Tuning a minibinder against a BolA family protein

The target is a BolA family transcriptional regulator from Pseudomonadota. The site in question combines a helical surface, a loop and a neighboring beta strand.

Target sequence: MDQSKRLIAIEERLRESLSVELLEIADESHMHKGHPGAASGGSHFALTIAAREFDGITLVERHRLIYSALAEFIPADIHALRITIITTQNSSNRAN

Starting minibinder, 89 residues: NNLPGASFEAYLTFPGEKGSYTFSLGTVPYLEGVSDEEFIERAKEAARRAMRSMSEIHRRYFEENEVTEEDLVELMEDIAKIVIKNLKQ

In silico complex, binder last:
């Protein structure tokens, strides 16, 4: 129920729901400390993810899959979710 | 009716040559006294408002990625329904 357990639970749910190839999750809530409205209790997370289910679907559909996988955490545990999706296209562009 | 402090901010992130660009769809608070249907409509309107006010740079990313207003409205509707389900549990 602390923040480290919350991070673990979110990661576990993503790995249960998607065929994860890359996953990084960070708690960004401290970047909003002292901000008006930050007292609501939910946390800000940054997610970097690649999954096999993202192949052949649109950017918005990929976002919908992620929100669906994490549904039980919204809004009580996740107030904001900043998602970076990694694709094979990104790998090709950077490999050279 | 509702639970104090419930809100959510949604983002859409685009790939780019120098990394990624993040576009905020806005924050949708779950307010006391607001019906489920009205909450959903406020979420959809937040997406429409974001589309009306987006910068030229973000509009180019939307075009390149074939993201429509309807896509954003549906995404925000999906999230709003998740929020309602979990708050009413």
């Amino acid at each position: 129920m602390d923040q480290s357990k919350r991070l673990i639970a979110i990661e576990e749910r993503l790995r249960e729901s998607l065929s994860v190839e890359l996953l990084e999750i960070a708690d960004e809530s401290h970047m909003h400390k002292g901000h008006p409205g930050a007292a609501s209790g939910g946390s800000h997370f940054a997610l970097t993810i690649a999954a096999r289910e993202f192949d052949g679907i649109t950017l918005v559909e990929r976002h919908r899959l992620i929100y669906s996988a994490l549904a039980e955490f919204i809004p009580a545990d996740i107030h904001a979710l900043r998602i970076t999706i990694i694709t094979t296209q990104n790998s090709s562009n950077r490999a050279n | 009716n509702n639970l104090p402090g419930a809100s959510f901010e949604a983002y859409l992130t685009f790939p780019g040559e120098k990394g990624s660009y993040t576009f905020s769809l806005g924050t949708v608070p779950y307010l006391e006294g607001v019906s489920d249907e009205e909450f959903i409509e406020r979420a959809k309107e937040a997406a429409r408002r974001a589309m009306r006010s987006m910068s030229e740079i973000h509009r180019r990313y939307f075009e390149e990625n074939e993201v429509t207003e309807e896509d954003l409205v549906e995404l925000m509707e999906d999230i709003a329904k998740i929020v309602i389900k979990n708050l009413k549990q």

At the outset, the binder's first strand lies near target H79 through I83, while its third helix runs across target V60, R64, Y67, A71, I74 and P75. All structures and binding effects here are computed, and none has been measured. Each variant is made from, and compared with, the best design so far, called the incumbent.

Problem: Binder loop residue P4 has no steady target contact, while N65, in the second helix, rests on target L59. What do P4A and N65Q do together?

Solution: Predicted affinity is about the same, so neither is kept. A4 makes no steady contact either, and Q65 still rests on L59.

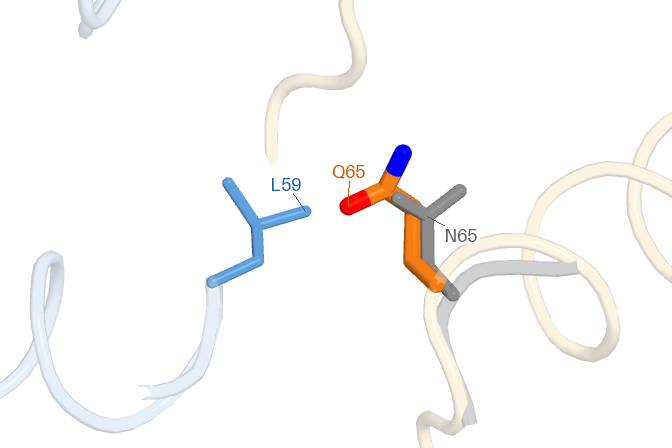
N65Q beside target L59, with the old side chain in gray, the new one in orange and the target in blue. These views use one predicted model apiece and draw its polar contacts as dashes; the text goes by what most predictions agree on, which may be fewer bonds.

Problem: What about N65Q alone, lengthening the amide side chain that lies against target L59?

Solution: The predicted effect is neutral, and N65 stays. Q65 only grazes L59, and binder L75 loses its packing against target Y67, apparently at little cost.

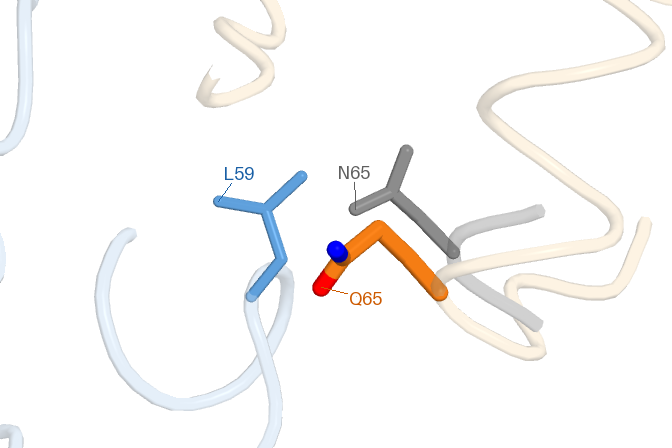
N65Q alone, with target L59.

Problem: A10, in the binder's first strand, just brushes target Y67. How does the long, positive side chain of A10R fare?

Solution: Predicted binding is essentially unchanged, and the incumbent stands. R10 only skims target Y67 and L81. Binder E9 and T13 lose backbone hydrogen bonds to target H79 and H63, respectively, and N65 leaves target L59. The contacts do not explain why this is tolerated.

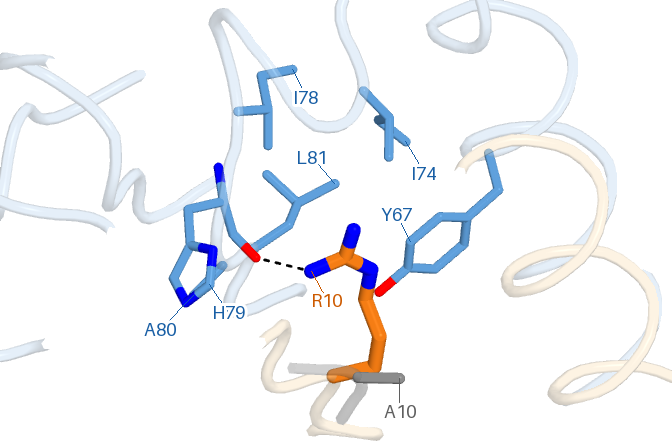
A10R with target Y67, I74 and I78 through L81.

Problem: Binder loop residue G5 grazes target S40, and L87, in the third helix, sits against target P75. What follows from G5K with L87F?

Solution: There is no clear change in predicted affinity, and both are dropped. Neither new residue touches the target steadily, suggesting that leucine's contact with P75 is dispensable here.

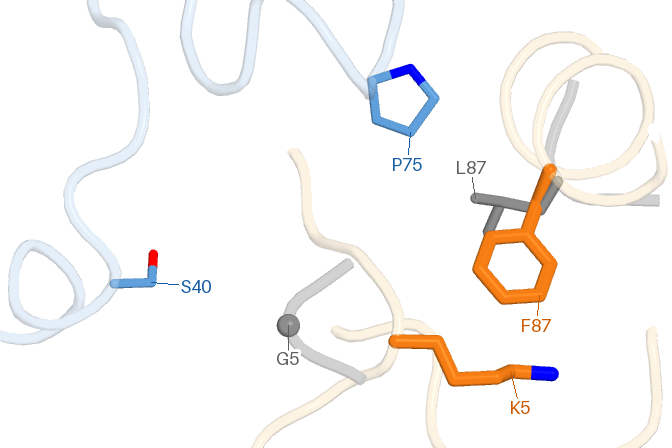
L87F and G5K with target S40 and P75.

Problem: F14, in the binder's first strand, leans on target L59. What happens when F14E replaces its ring with an acid?

Solution: The variant is predicted to bind about as well, and F14 remains. E14 has no steady contact. Binder V67 takes over from N65 against L59, and L75 moves from target Y67 to H63, rearrangements that may offset the loss.

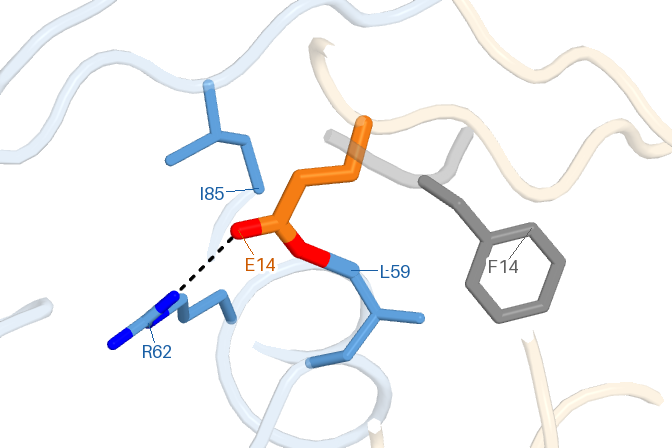
F14E with target L59, R62 and I85.

Problem: I79, in the binder's third helix, presses against target Y67. What does the smaller, more polar side chain of I79T do?

Solution: It is predicted to bind more weakly, so isoleucine stays. T79 scarcely reaches Y67, and binder I82 loses target I74, although the backbone of binder Y11 gains a hydrogen bond to Y67. The target's ring probably needs the nonpolar cover that isoleucine supplies.

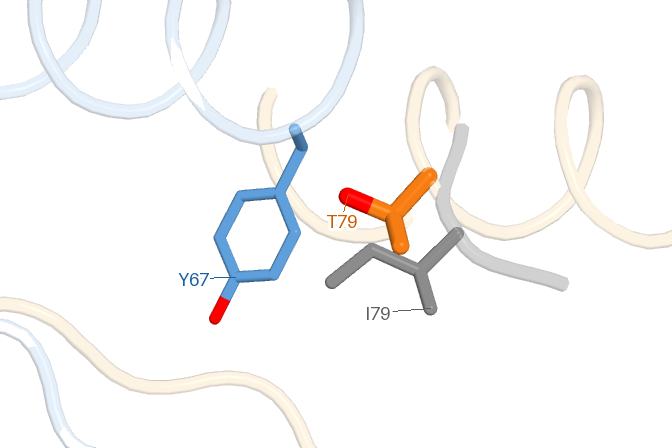
I79T with target Y67.

Problem: Binder E9, in the first strand, forms a backbone-to-backbone hydrogen bond with target H79. Does removing its charge with E9Q matter?

Solution: Predicted affinity hardly moves, and E9 is retained. Q9 loses that bond and only brushes target H79 and A80. Binder L75 trades target Y67 for V60 and H63, which may compensate.

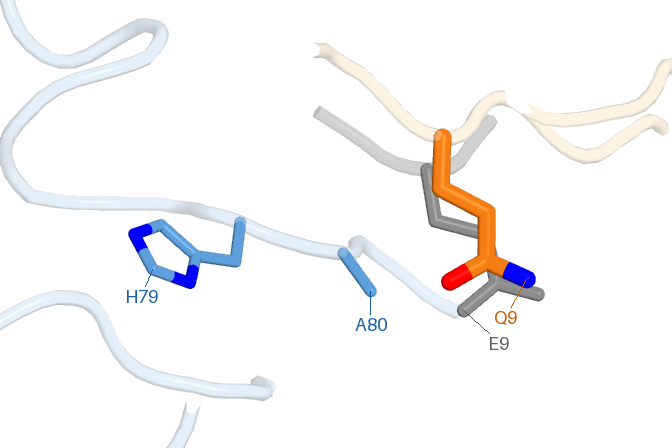
E9Q with target H79 and A80.

Problem: Binder A10 lightly touches target Y67, and L75, in the third helix, lies against R64 and Y67. What comes of A10V plus L75E?

Solution: The predicted effect is neutral, and neither carries forward. E75 settles against target V60 and H63, and binder V67 gains target L59, while binder L12, T13 and I82 each give up contact. The individual effects of these substitutions cannot be separated.

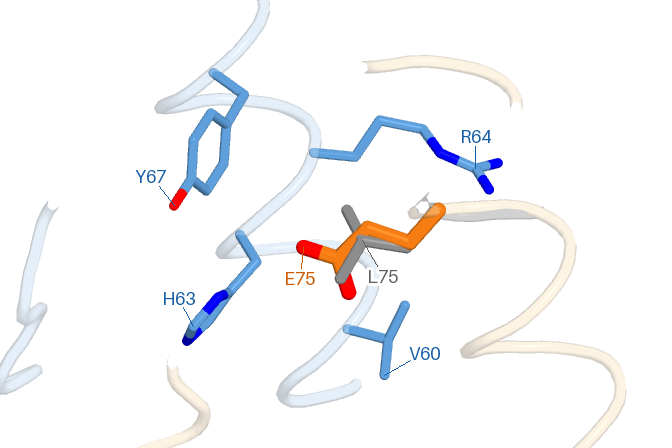
L75E with target V60, H63, R64 and Y67.

Problem: F8, in the binder's first strand, makes glancing contact with target H79. What does the larger ring of F8W change?

Solution: Predicted binding stays level, and F8 remains. Tryptophan also just grazes H79, so its extra surface seems to go unused.

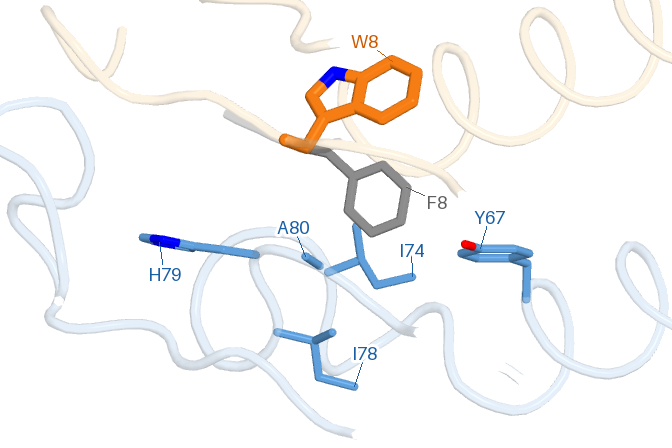
F8W with target Y67, I74, I78, H79 and A80.

Problem: What if F8L removes the binder's ring near target H79 while I79T shortens the side chain on target Y67?

Solution: Predicted affinity is far lower, and the pair is rejected. The complex cannot be modelled with confidence, leaving no contacts to interpret. I79T alone was less damaging, which suggests that F8L adds to the harm, at least in this combination.

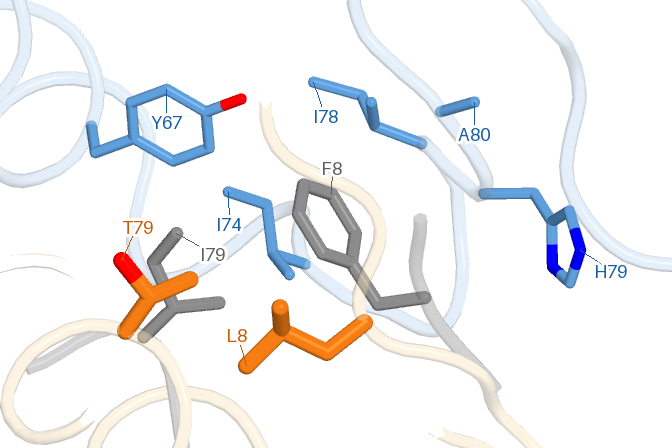
I79T and F8L with target Y67, I74, I78, H79 and A80.

Problem: T13, in the binder's first strand, hydrogen bonds through its backbone to target H63. It also touches target I83 and bonds to that residue's backbone. S53, in the first helix, has no steady contact. What do T13R and S53K do?

Solution: The variant is predicted to bind more tightly and becomes the incumbent. R13 lies along target R82 and I83, binder L75 gains target H63, and K53 makes no steady contact. Packing by the long arginine may outweigh its repulsion from the nearby positive R82, but neither substitution can be credited alone.

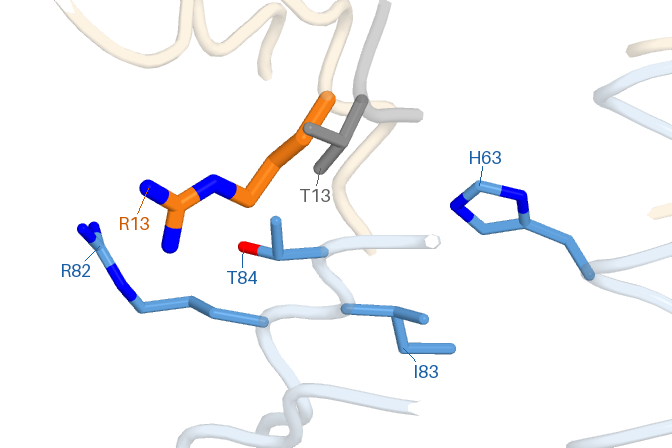
T13R with target H63, R82, I83 and T84.

Problem: Binder E9 now rests against target H79 as well as bonding to its backbone. How does E9T, which brings a residue common in strands, compare?

Solution: The predicted effect is negative, so E9 stays. T9 keeps the backbone bond but loses the packing, and binder S7 loses its backbone hydrogen bond to H79. Threonine may be too short, although the earlier tolerance of E9Q, with little H79 contact, leaves this uncertain.

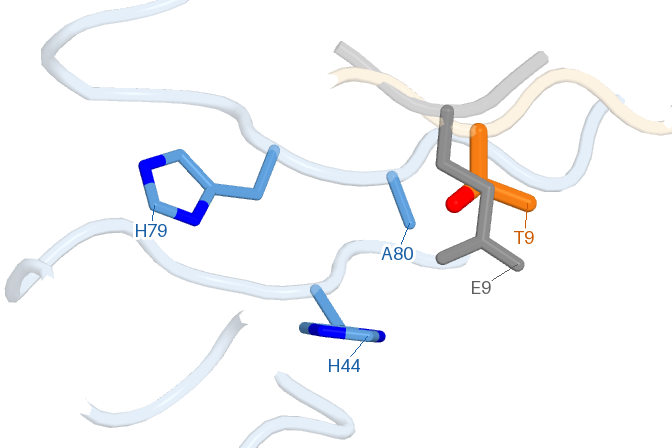
E9T with target H44, H79 and A80.

Problem: Binder P4 still has no steady contact with the target. What does P4A do by itself in this incumbent?

Solution: Predicted affinity is lower, and proline is retained. A4 makes no steady contact, while binder L12 loses target L59. Since P4A was tolerated alongside N65Q in the starting design, its effect may depend on the surrounding sequence. The contacts offer no clear cause.

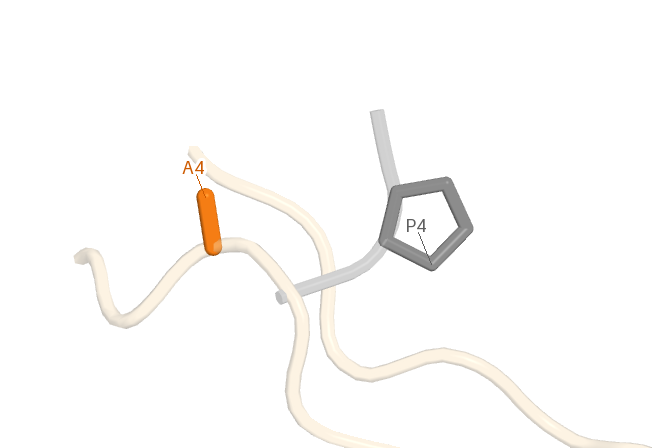
P4A, with the old binder laid onto the new pose and no target residue close enough to draw.

Problem: Y11, in the binder's first strand, lies against target R82. What happens when Y11M exchanges the ring for a flexible, nonpolar chain?

Solution: Predicted affinity is higher, making this the new incumbent. M11 contacts target L81 and R82, and its backbone pairs with those of L81 and I83. Binder E9 and R13 gain backbone bonds to L81 and I83, respectively, and T22, in the second strand, meets R82. Binder L12 and F14 leave target L59, and S7 loses its backbone bond to H79. Methionine probably lets the strands draw together into a shared sheet while still providing side-chain packing.

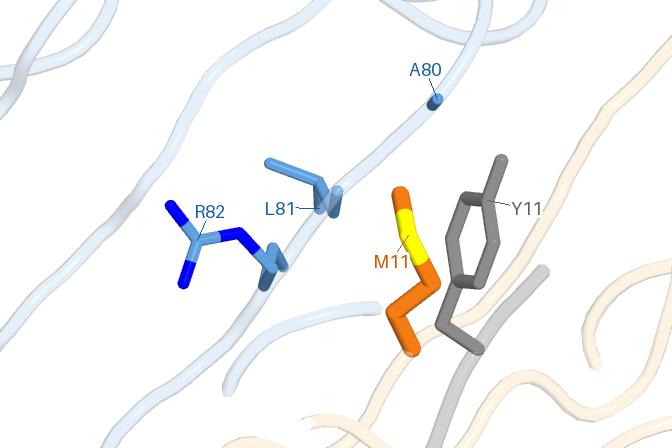
Y11M with target A80, L81 and R82.

Problem: Binder M11 pairs with the target strand and covers L81 and R82. What is the effect of M11S, with its small, polar side chain?

Solution: The variant is predicted to bind far more weakly, and methionine stays. S11 keeps the backbone bonds and the R82 contact but no longer packs against L81. Binder T22 and N65 also lose target R82 and L59, respectively. Backbone pairing appears insufficient without nonpolar bulk at this position.

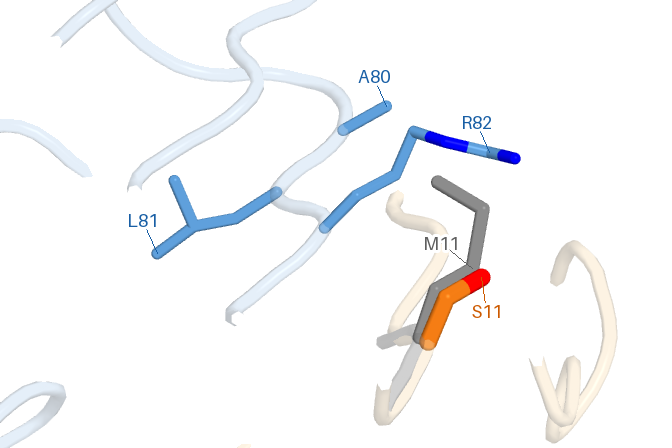
M11S with target A80, L81 and R82.

Problem: Next along the binder strand, L12 rests on target H63. What does L12M do?

Solution: The predicted effect is positive, and the variant becomes the incumbent. M12 touches the same H63, so the contacts do not explain the gain. An unbranched side chain may simply fit the histidine more comfortably.

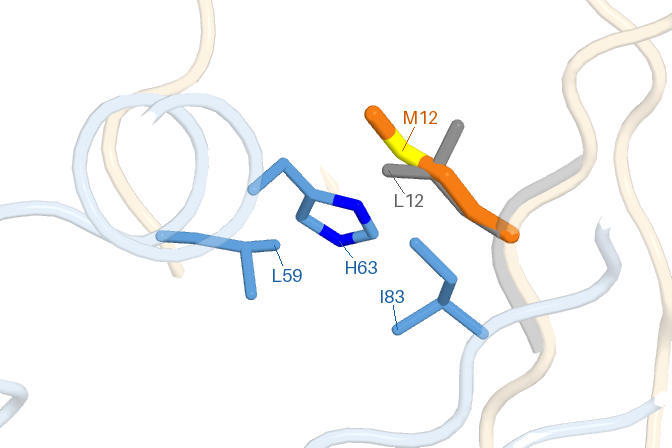
L12M with target L59, H63 and I83.

Problem: Binder M11 now touches target A80, L81 and R82, with backbone bonds to L81 and I83. What follows from M11P?

Solution: Predicted affinity is much lower, and M11 is retained. The binder shifts, placing P11 against target R82 and T84 without those bonds, and binder F8 leaves target Y67, I74 and I78 for H63. Proline lacks a backbone amide hydrogen and restricts the chain's shape, which likely disrupts the strand pairing.

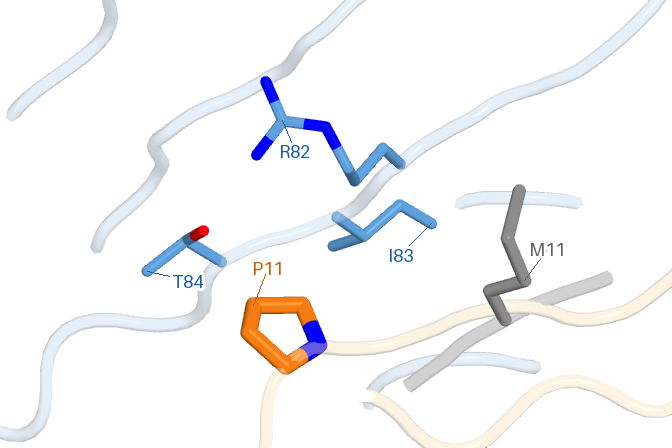
M11P with target R82, I83 and T84, the old binder laid onto the new pose.

Problem: Binder A10 makes only light contact with target Y67 and L81. What happens when A10H places a ring there?

Solution: It is predicted to bind more weakly, so alanine remains. H10 contacts target H63 and Y67 and hydrogen bonds to Y67, and binder M12 gains target L59. However, binder F8 loses target Y67, I74 and I78. Histidine may displace F8, whereas arginine and valine were tolerated in the starting design, before F8 occupied that patch.

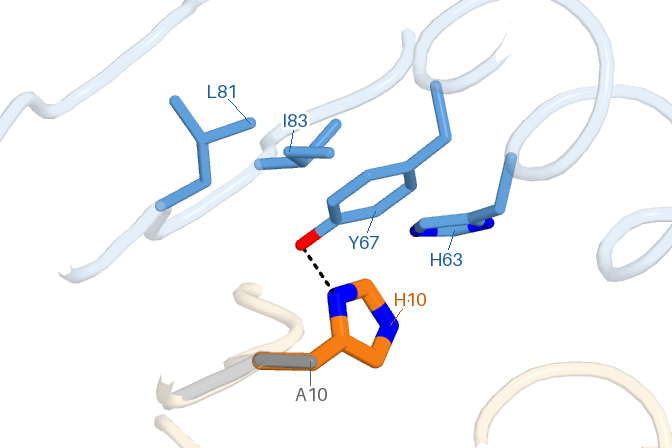
A10H with target H63, Y67, L81 and I83.

The best design carries Y11M, L12M, T13R and S53K. It is predicted to bind far more tightly than the starting design, and its interface is modelled with confidence.

Final sequence: NNLPGASFEAMMRFPGEKGSYTFSLGTVPYLEGVSDEEFIERAKEAARRAMRKMSEIHRRYFEENEVTEEDLVELMEDIAKIVIKNLKQ

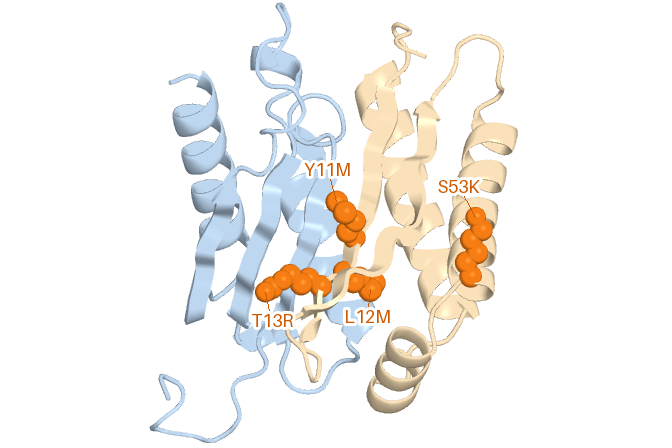
The final complex, with the target in pale blue, the binder in pale orange and the side chains that differ from the start as orange spheres.

The predictions favor a binder whose first strand pairs with the target's backbone at H79, L81 and I83, through binder positions 9, 11 and 13. Flexible, nonpolar methionine is preferred at 11, over target A80 through R82, and at 12, against target H63. Glutamate suits position 9 better than threonine does. Arginine at 13 is accommodated beside target R82, though its predicted benefit was seen only together with S53K. Aromatic F8 covers the patch around target Y67, I74 and I78, and a small alanine at 10 appears to leave it room.

On the third helix, the predictions favor nonpolar I79 against target Y67. Binder L75, I82 and V83 extend the modelled packing, D78 forms a salt bridge with target R64, and N86 bonds to the backbone of target A71 and I74, although none of these was tested alone. The choices to avoid are serine or proline at 11, threonine at 9, histidine at 10, alanine at 4 in the later sequence context, and threonine at 79, especially alongside leucine at 8.